Client: How does an antibody grip a mostly helical surface crowded with acidic side chains, with hydrophobic patches in between? My target is a DUF302 domain-containing protein from Arcobacter.

Target sequence: MQYMEMTTKSVQEVIDSLKEISPKYKFGIQHIHNITETLKSKGIELENECQIVDICNPIIAEKFLSEDMSLSIVMPCKISVYTQDGETIIAMNSLVQLVDDINPDLIEIAQEVQEQLLEIIDEIK

Starting antibody Fv: VH: EVQLLESGGGLVQPGGSLRLSCAASGFTVSLARMAWVRQAPGKGLEWVSRITSVLGLIHYADSVKGRFTISRDNSKNTLYLQMNSLRAEDTAVYYCAGTQYDPGLRGRKISAGVLEHWGQGTLVTVSS VL: DIQMTQSPSSLSASVGDRVTITCRASQSIYDFLAWYQQKPGKAPKLLIYKASNLQTGVPSRFSGSGSGTEFSLTISGLQPDDFATYYCQQGIRVPSTFGQGTKVEIK

The two are predicted to dock like this:
């Protein structure tokens, strides 16, 4: 299950907004992977832009990992920002579904984190 | 046995205010996902507001945002709904509902905003 | 927002009938769907959570199925106590939303 939003902003404008807004929700950006630039550096031209953001609240990360270290495989949360057919798309996987597949006992906290991430996306789009 | 008991409903004029209370027994409000759901006469269920169990996240339906405030008092094990600037369309039975977060029950019942326990409701009538 | 659409809006049935109520979500909710029963003048009662799990104390003649966007509630062998209004609900995304309800009436 995926959450997707369209916006008239550019990929870079979305990334800049994400940097500005995420701290209000106590999320930090851990890494931004610019796929388009990485492929270009290897001689591969990607028609569309794509940047992937690793985003984390370290207090929440500790709550998950203190209960179940195997949840490290779904961390940090990822937000993908890319172009398609002239539109900018902001996408993420359902954290609730990912956690349900590994440890259903932690779905409540996963839903709360997902809600905050979707509010961030709603604010930046 | 879990019991949720709403109170504070009544007749109020448009523009007025009411505070609804939901006293809980048999579970802990501060550790539960708690919601207010309303039902206008002869109509379906409408989700109004909710506060979450772990992070205390609050959300309101657009129809009430800016006018209603959900809160809880952990010392009284009670959920509240402060309703301001009331309108005729706010006339409804207001239900308190909640799901206790309990890892010993393996979390299945509290996932996805499921409302396991319901009070009997309190009637709010907004009329001139 | 995720719209929940139930079908039918009402139905008439006899004791002993098998009835099926459907619920469609406007976007995928995986299996995070709940069903509630409400009798006149009473609070809703949780029947099924996570599409197919029976709440404690709910008779086994109730069953739920579906995932993604399409869900159903089935009552096998309808009893007099089952004449009520049924609601589906998603709560995975705020605001939580209910279907408009399905009234099951005695024929």
């Amino acid at each position: 299950m995926q959450y997707m939003e369209m916006t008239t902003k550019s990929v870079q404008e979305v990334i800049d907004s994400l940097k500005e807004i995420s701290p209000k929700y106590k999320f930090g950006i851990q890494h931004i992977h610019n796929i388009t630039e990485t492929l270009k550096s290897k001689g591969i031209e990607l028609e569309n832009e794509c940047q992937i953001v690793d985003i984390c609240n370290p207090i929440i990360a500790e709550k998950f990992l203190s209960e179940d270290m195997s949840l490290s495989i779904v961390m940090p949360c990822k937000i993908s920002v890319y172009t398609q057919d002239g539109e900018t798309i902001i996408a993420m996987n359902s954290l609730v579904q990912l956690v349900d597949d590994i440890n259903p006992d932690l779905i409540e906290i996963a839903q709360e984190v997902q809600e905050q991430l979707l509010e961030i996306i709603d604010e930046i789009k | 046995e879990v019991q949720l008991l709403e109170s504070g409903g009544g007749l109020v004029q448009p523009g007025g205010s009411l505070r609804l209370s939901c006293a809980a027994s048999g579970f802990t409000v501060s550790l539960a996902r708690m919601a207010w759901v309303r039902q206008a006469p002869g109509k379906g269920l409408e989700w109004v507001s909710r506060i979450t169990s772990v992070l205390g996240l609050i959300h309101y339906a657009d129809s009430v945002k800016g006018r209603f405030t959900i809160s809880r008092d952990n010392s009284k094990n009670t959920l509240y709904l402060q309703m301001n600037s009331l309108r005729a369309e706010d006339t409804a039975v207001y239900y308190c509902a909640g799901t206790q977060y309990d890892p010993g029950l393996r979390g299945r019942k509290i996932s996805a905003g499921v409302l396991e326990h319901w009070g009997q409701g309190t009637l709010v009538t907004v009329s001139s | 927002d995720i719209q929940m659409t139930q079908s039918p809006s009402s139905l008439s049935a006899s004791v002993g009938d098998r009835v099926t109520i459907t619920c469609r979500a406007s976007q995928s909710i995986y299996d995070f769907l709940a069903w509630y029963q409400q009798k006149p003048g009473k609070a809703p009662k949780l029947l099924i959570y996570k599409a197919s799990n029976l709440q404690t104390g709910v008779p086994s003649r109730f069953s739920g199925s579906g995932s993604g966007t399409e869900f159903s509630l089935t009552i096998s062998g309808l009893q007099p106590d089952d004449f009520a209004t049924y609601y589906c609900q998603q709560g995975i995304r705020v605001p939580s939303t209910f279907g408009q309800g399905t009234k099951v009436e005695i024929k």

Consultant: Carboxylates are costly to pull out of water, so any that get covered need hydrogen bonds or opposite charges. Here heavy Arg33, heavy Arg50 and light Lys50 pair with the target's Glu108, Glu115 and Asp100, respectively. Antibody residues are marked heavy or light and numbered sequentially along each chain; unmarked residues are the target's.

All structures and binding outcomes here are a model's predictions, not measurements. Each trial is compared with the reference, the best design so far.

Client: What happens with light isoleucine 92 to valine? The isoleucine rests against Val96.

Consultant: Predicted affinity decreases sharply, and the model finds no reliable pose. Valine is just one carbon smaller, so reach toward Val96 probably matters.

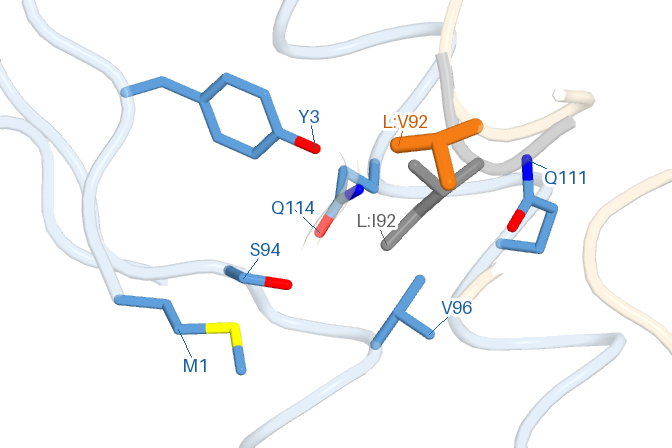
Light isoleucine 92 to valine near Val96, with the old side chain gray, the new one orange and target residues blue. The close-ups each come from a single predicted structure, whose polar contacts are dashed; only those that persist from model to model count as bonds in the text.

Client: What about heavy serine 53 to alanine with light phenylalanine 32 to tyrosine? The serine hydrogen-bonds to Glu108, and the phenylalanine contacts Val96.

Consultant: This ranks higher and becomes the reference. Heavy Ala53 sits against Glu108 while its backbone bonds to Glu112. Light Tyr32 keeps Val96 and adds packing and a hydrogen bond with Asp100. A hydroxyl plausibly suits that boundary between hydrophobic and acidic surface, though either change could be responsible.

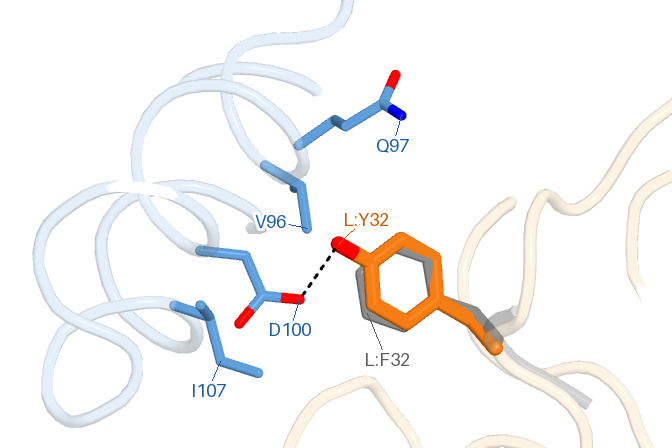
Light phenylalanine 32 to tyrosine, with Val96 and Asp100.

Client: And heavy leucine 55 to glutamine with light arginine 93 to leucine? The leucine contacts Ile60 and Glu112, bonding to the latter through its backbone; the arginine lies against Tyr3 and Leu118.

Consultant: By the model, this is far less likely to bind. No dependable pose emerges, so contacts cannot explain the loss.

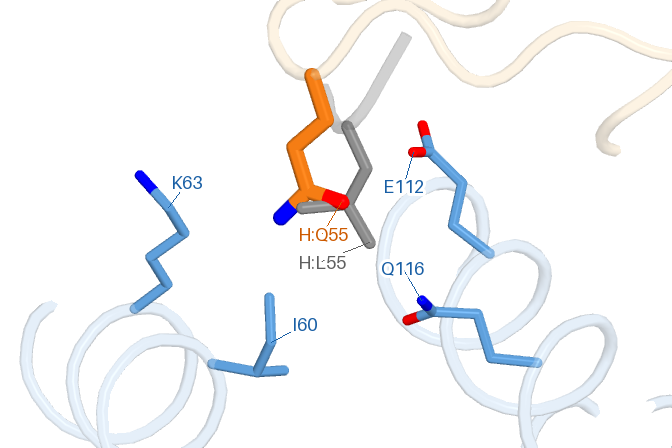
Heavy leucine 55 to glutamine, overlaid on the earlier pose near Ile60 and Glu112.

Client: Take heavy glycine 107 to histidine with light tyrosine 32 to tryptophan. The glycine grazes Asp105, and the tyrosine holds Val96 and Asp100.

Consultant: The trial ranks far lower. The antibody shifts, light Trp32 bonds to Tyr3 instead, and heavy His107 finds no lasting partner. Heavy Arg33 and heavy Gly113 lose their bonds to Gln111. The larger ring may not fit where tyrosine does.

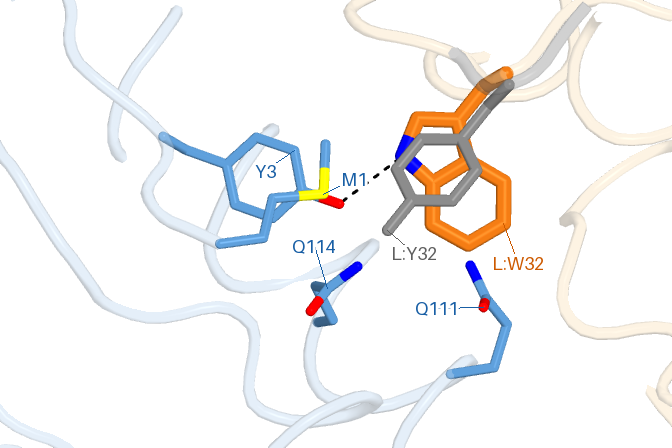
Light tyrosine 32 to tryptophan in the new pose, with Tyr3 and Gln111.

Client: Suppose light tyrosine 32 to tryptophan comes with heavy glycine 56 to asparagine, where the glycine skims Glu112?

Consultant: Predicted binding is reduced. Heavy Asn56 still only skims Glu112. Light Trp32 meets Tyr3 and Gln111, and light Arg93 gains a salt bridge to Glu5, but heavy Gly113 loses Gln111. Both tryptophan variants give up the tyrosine's bond to Asp100, a plausible shared cause.

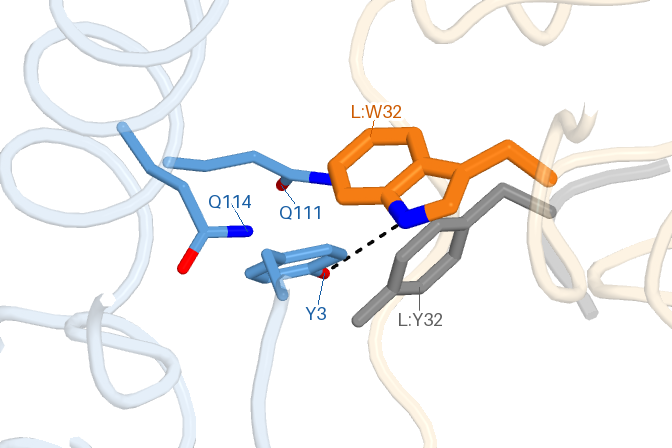
Light tyrosine 32 to tryptophan in this trial's pose, with Tyr3, Gln111 and Gln114.

Client: How about heavy alanine 53 to asparagine and heavy leucine 57 to tyrosine? The alanine meets Glu108 and Glu112; the leucine covers Glu112, Glu115 and Gln116.

Consultant: The modelled interaction gets much weaker, with no trustworthy placement. Both replacements are larger and may crowd the helix.

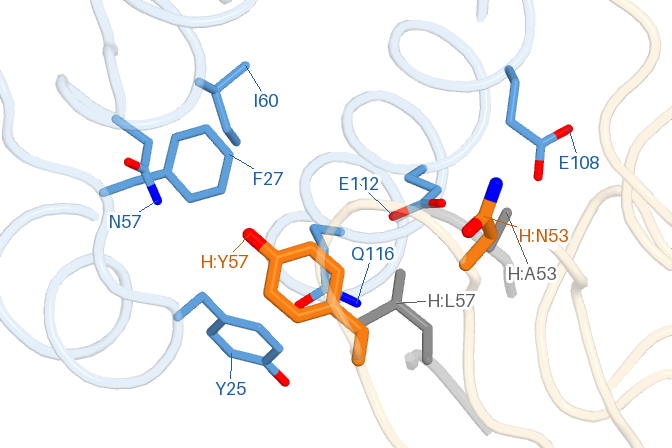
Heavy leucine 57 to tyrosine and heavy alanine 53 to asparagine, near Glu108, Glu112 and Gln116.

Client: What of heavy arginine 106 to tyrosine with heavy glycine 113 to glutamine? The arginine brushes Glu67 and Asp105, and the glycine's backbone bonds to Gln111.

Consultant: Predicted affinity decreases greatly. In a shifted pose, heavy Tyr106 has no stable contact and heavy Gln113 merely brushes Glu115. Heavy His59 picks up Glu119, but heavy Arg33 loses Gln111. There may be no room for a side chain in the glycine's place.

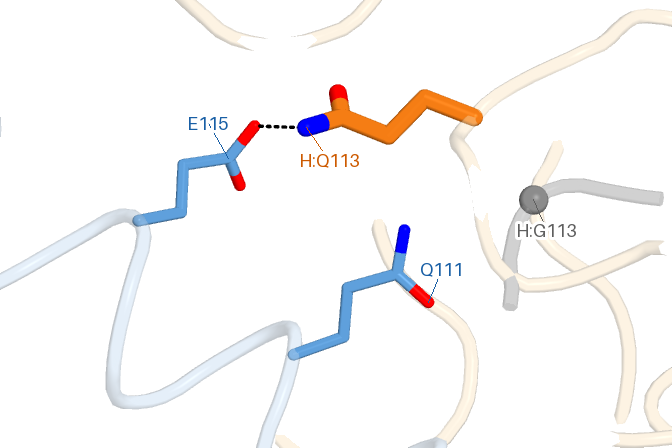
Heavy glycine 113 to glutamine, with Gln111 and Glu115.

Client: Consider heavy tyrosine 101 to glutamate with heavy arginine 108 to serine. The tyrosine lies on Glu108 and Ile109; the arginine just reaches Pro104 and Asp105.

Consultant: That pair ranks much lower. Heavy Glu101 makes only glancing contact, heavy Ser108 none that lasts, and the pose moves so that heavy Arg33 trades Glu108 for Glu115. A more negative loop is probably repelled by this acidic face.

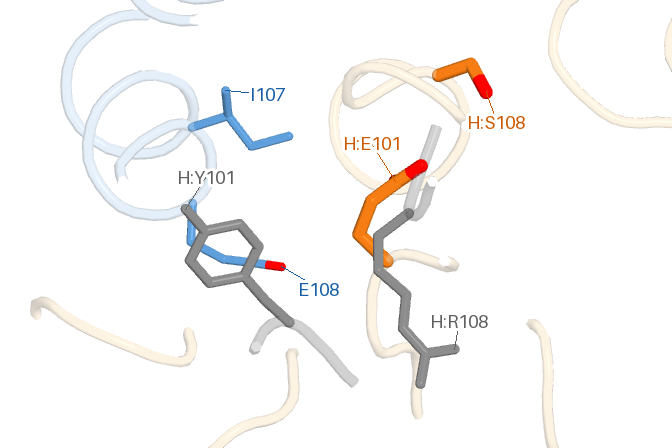
Heavy tyrosine 101 to glutamate and heavy arginine 108 to serine in the new pose, with Ile107 and Glu108.

Client: And heavy alanine 53 to histidine with heavy lysine 109 to leucine? The alanine adjoins Glu108 and Glu112, while the lysine grazes Asp105.

Consultant: Predicted binding is greatly reduced. Heavy His53 hardly meets either glutamate and lacks the backbone bond, while heavy Leu109 has no consistent partner. Together with the asparagine trial, this suggests heavy position 53 needs to stay small, though neither trial isolates it.

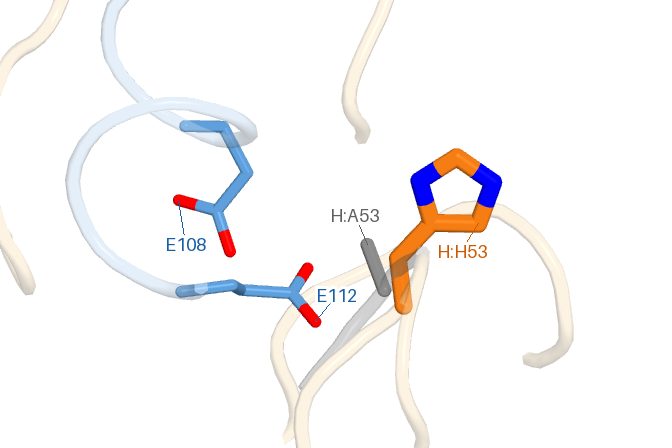
Heavy alanine 53 to histidine, with Glu108 and Glu112.

Client: What does light valine 94 to histidine do? The valine sits against Glu115.

Consultant: It makes the modelled interaction far weaker. The histidine scarcely touches Glu115, and heavy Arg33 loses its Gln111 bond. A compact side chain seems to fit better.

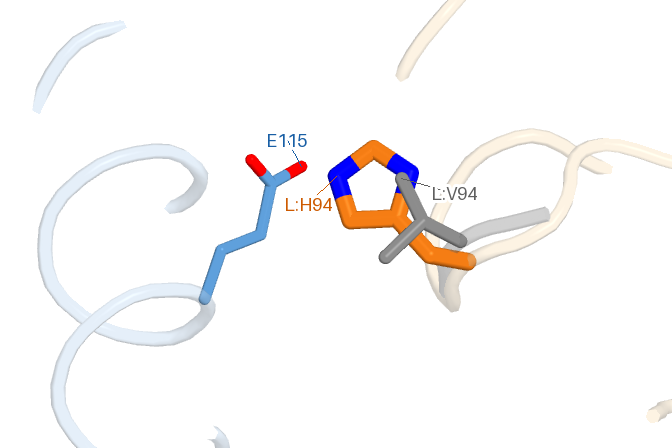
Light valine 94 to histidine beside Glu115.

Client: How do heavy threonine 52 to proline and heavy proline 103 to valine fare? The threonine contacts and hydrogen-bonds to Glu112; the proline skims Glu67.

Consultant: They rank far lower, and the pose is uncertain. Proline has neither a hydroxyl nor a backbone NH, so at heavy position 52 it may disrupt the loop's hold on Glu112.

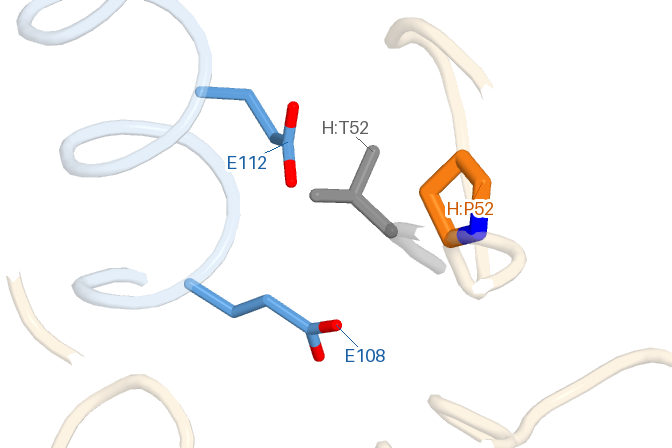
Heavy threonine 52 to proline, with Glu108 and Glu112.

Client: What about heavy valine 54 to phenylalanine with heavy lysine 109 to proline? The valine contacts Lys63, Ile109 and Glu112, and the lysine grazes Asp105.

Consultant: Predicted affinity increases, and both changes enter the reference. Heavy Phe54 lies against Lys63 and Ile109, keeping the backbone bond to Glu112, while heavy Arg33 and heavy Ala53 gain contacts with Glu108. Heavy Pro109 has no steady contact here. The ring may fill the hydrophobic patch better, or proline may stiffen its loop; the trial cannot separate them.

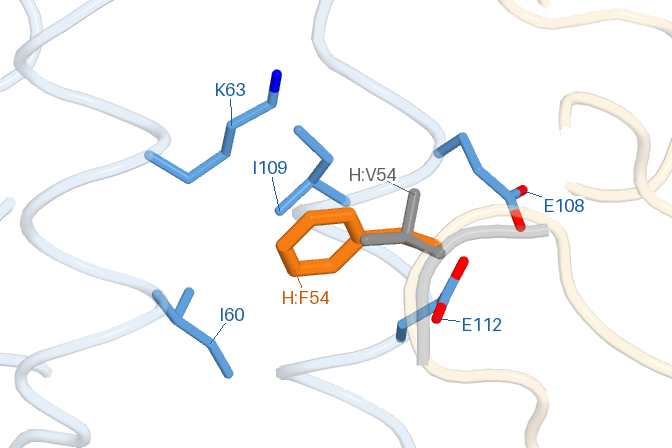
Heavy valine 54 to phenylalanine, with Lys63, Ile109 and Glu112.

Client: Take heavy alanine 112 to leucine with light arginine 93 to valine. The alanine lightly touches Val96, Ile107 and Gln111; the arginine rests on Tyr3 and Leu118.

Consultant: The model makes this less likely to bind. Heavy Leu112 packs against all three neighbours, but light Val93 loses touch with the target, and contacts with Glu108 thin out. Losing arginine's long reach may outweigh the added packing.

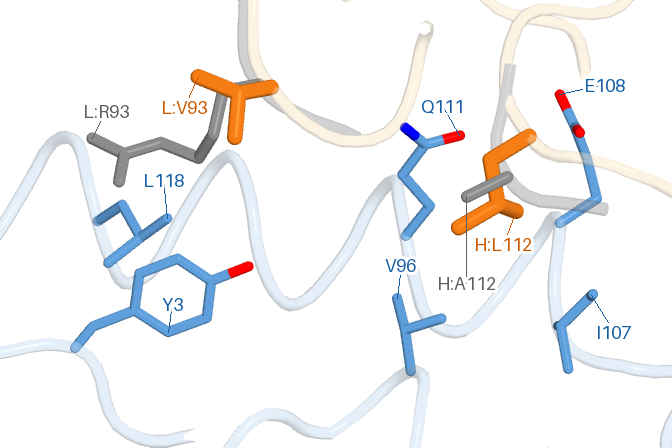
Heavy alanine 112 to leucine and light arginine 93 to valine, with Tyr3, Val96, Ile107 and Leu118.

Client: And light tyrosine 30 to serine? The tyrosine leans on Gln97.

Consultant: Predicted binding is improved, making this the reference. Light Ser30 hydrogen-bonds to Gln97 and contacts Met1. The short side chain probably places its hydroxyl better for the glutamine's amide.

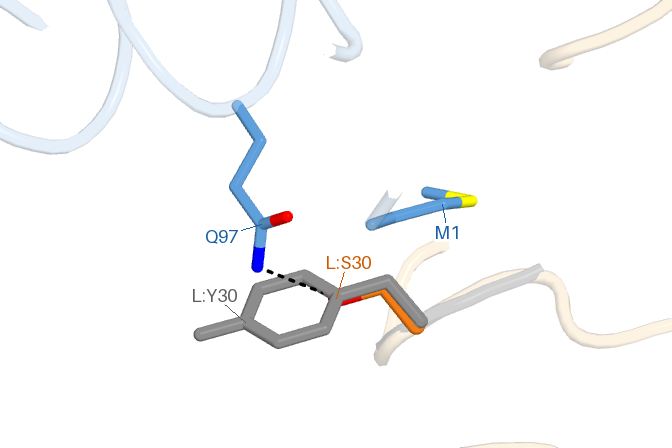
Light tyrosine 30 to serine, with Met1 and Gln97.

Client: What comes of heavy proline 103 to isoleucine with heavy alanine 112 to isoleucine? The proline skims Glu67, and the alanine brushes Val96, Ile107 and Gln111.

Consultant: The modelled interaction gets weaker. Heavy Ile103 packs against Glu67, Leu106 and Ile109, and heavy Ile112 against the alanine's neighbours. Yet heavy Gly113 loses its Gln111 bond and light Ser30 loses Met1. As with leucine at heavy position 112, extra bulk may disturb contacts elsewhere.

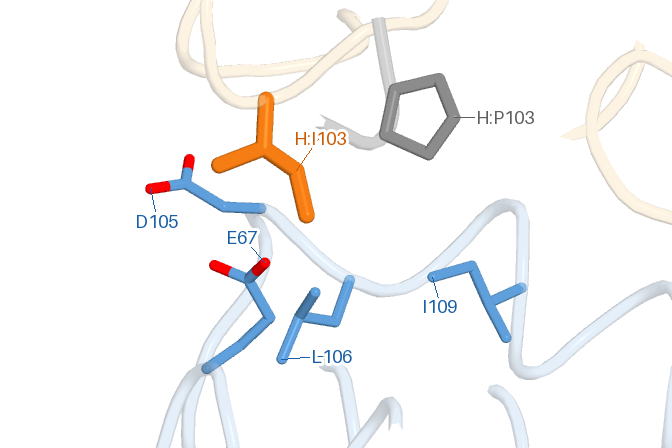
Heavy proline 103 to isoleucine in the new pose, with Glu67, Leu106 and Ile109.

Client: How about heavy phenylalanine 54 to arginine? The ring covers Lys63 and Ile109.

Consultant: Predicted affinity decreases steeply. The arginine only grazes Glu67, and the antibody shifts, separating heavy Arg50 from Glu115 and heavy Thr52 from Glu112. Despite the surrounding acids, this spot appears to prefer a hydrophobic group, and Lys63 may repel a positive one.

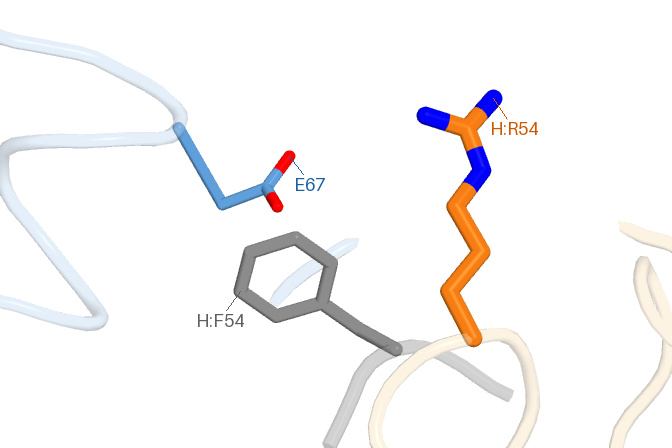
Heavy phenylalanine 54 to arginine in the new pose, with Glu67.

Client: And heavy threonine 52 to lysine with heavy glycine 104 to glutamate? The threonine bonds to Glu112; the glycine has no regular partner.

Consultant: This ranks far lower. Heavy Lys52 forms a salt bridge with Glu108 and bonds to Gln111, while heavy Glu104 stays unengaged. Glu112 loses its bonds from heavy positions 52 and 53, and heavy Gly113 loses Gln111. The new charge pair probably cannot repay that disruption, and the added acid may also hurt.

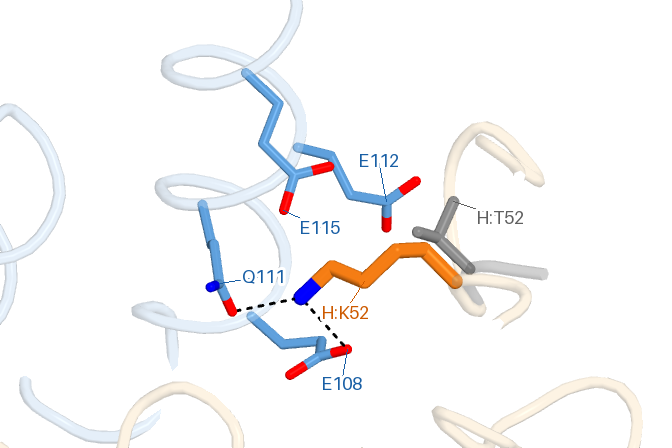
Heavy threonine 52 to lysine, with Glu108, Gln111 and Glu112.

Client: Which design comes out best overall?

Consultant: The one combining heavy serine 53 to alanine, heavy valine 54 to phenylalanine, heavy lysine 109 to proline, light tyrosine 30 to serine and light phenylalanine 32 to tyrosine. It ranks far higher than the start, with a confidently predicted interface in which heavy Pro109 now rests on Asp105.

Its sequence: VH: EVQLLESGGGLVQPGGSLRLSCAASGFTVSLARMAWVRQAPGKGLEWVSRITAFLGLIHYADSVKGRFTISRDNSKNTLYLQMNSLRAEDTAVYYCAGTQYDPGLRGRPISAGVLEHWGQGTLVTVSS VL: DIQMTQSPSSLSASVGDRVTITCRASQSISDYLAWYQQKPGKAPKLLIYKASNLQTGVPSRFSGSGSGTEFSLTISGLQPDDFATYYCQQGIRVPSTFGQGTKVEIK

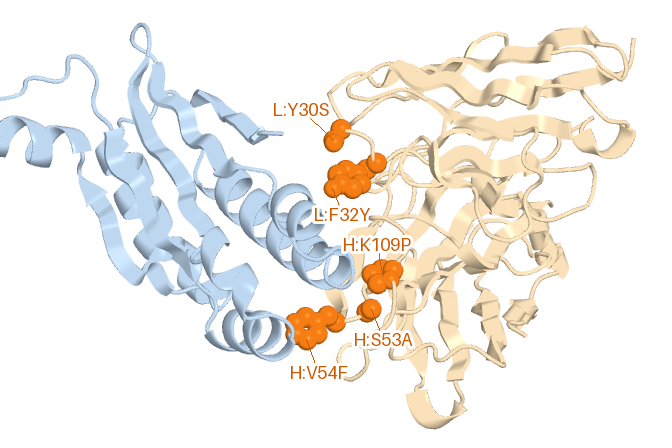
The whole final complex, target pale blue and binder pale orange, with side chains that differ from the start as orange spheres.

Client: So what does this target want from a binder?

Consultant: The predictions favor well-placed partners for its polar groups: heavy Arg33, heavy Arg50 and light Lys50 for the salt bridges, heavy Thr52 and the following backbone for Glu112, and heavy Gly113 for Gln111.

On the heavy chain, they favor a small residue at 53, a hydrophobic ring at 54, and keeping the leucines at 55 and 57 and tyrosine at 101. On the light chain, they favor a short hydrogen-bonding side chain at 30, tyrosine at 32, isoleucine at 92, arginine's length at 93 and compact valine at 94. Many of these preferences rest on paired changes and remain tentative.

They disfavor added acid in the third heavy loop, positive charge beside Lys63, and bulk that gains contact at the expense of the hydrogen bonds to Gln111 and Glu112.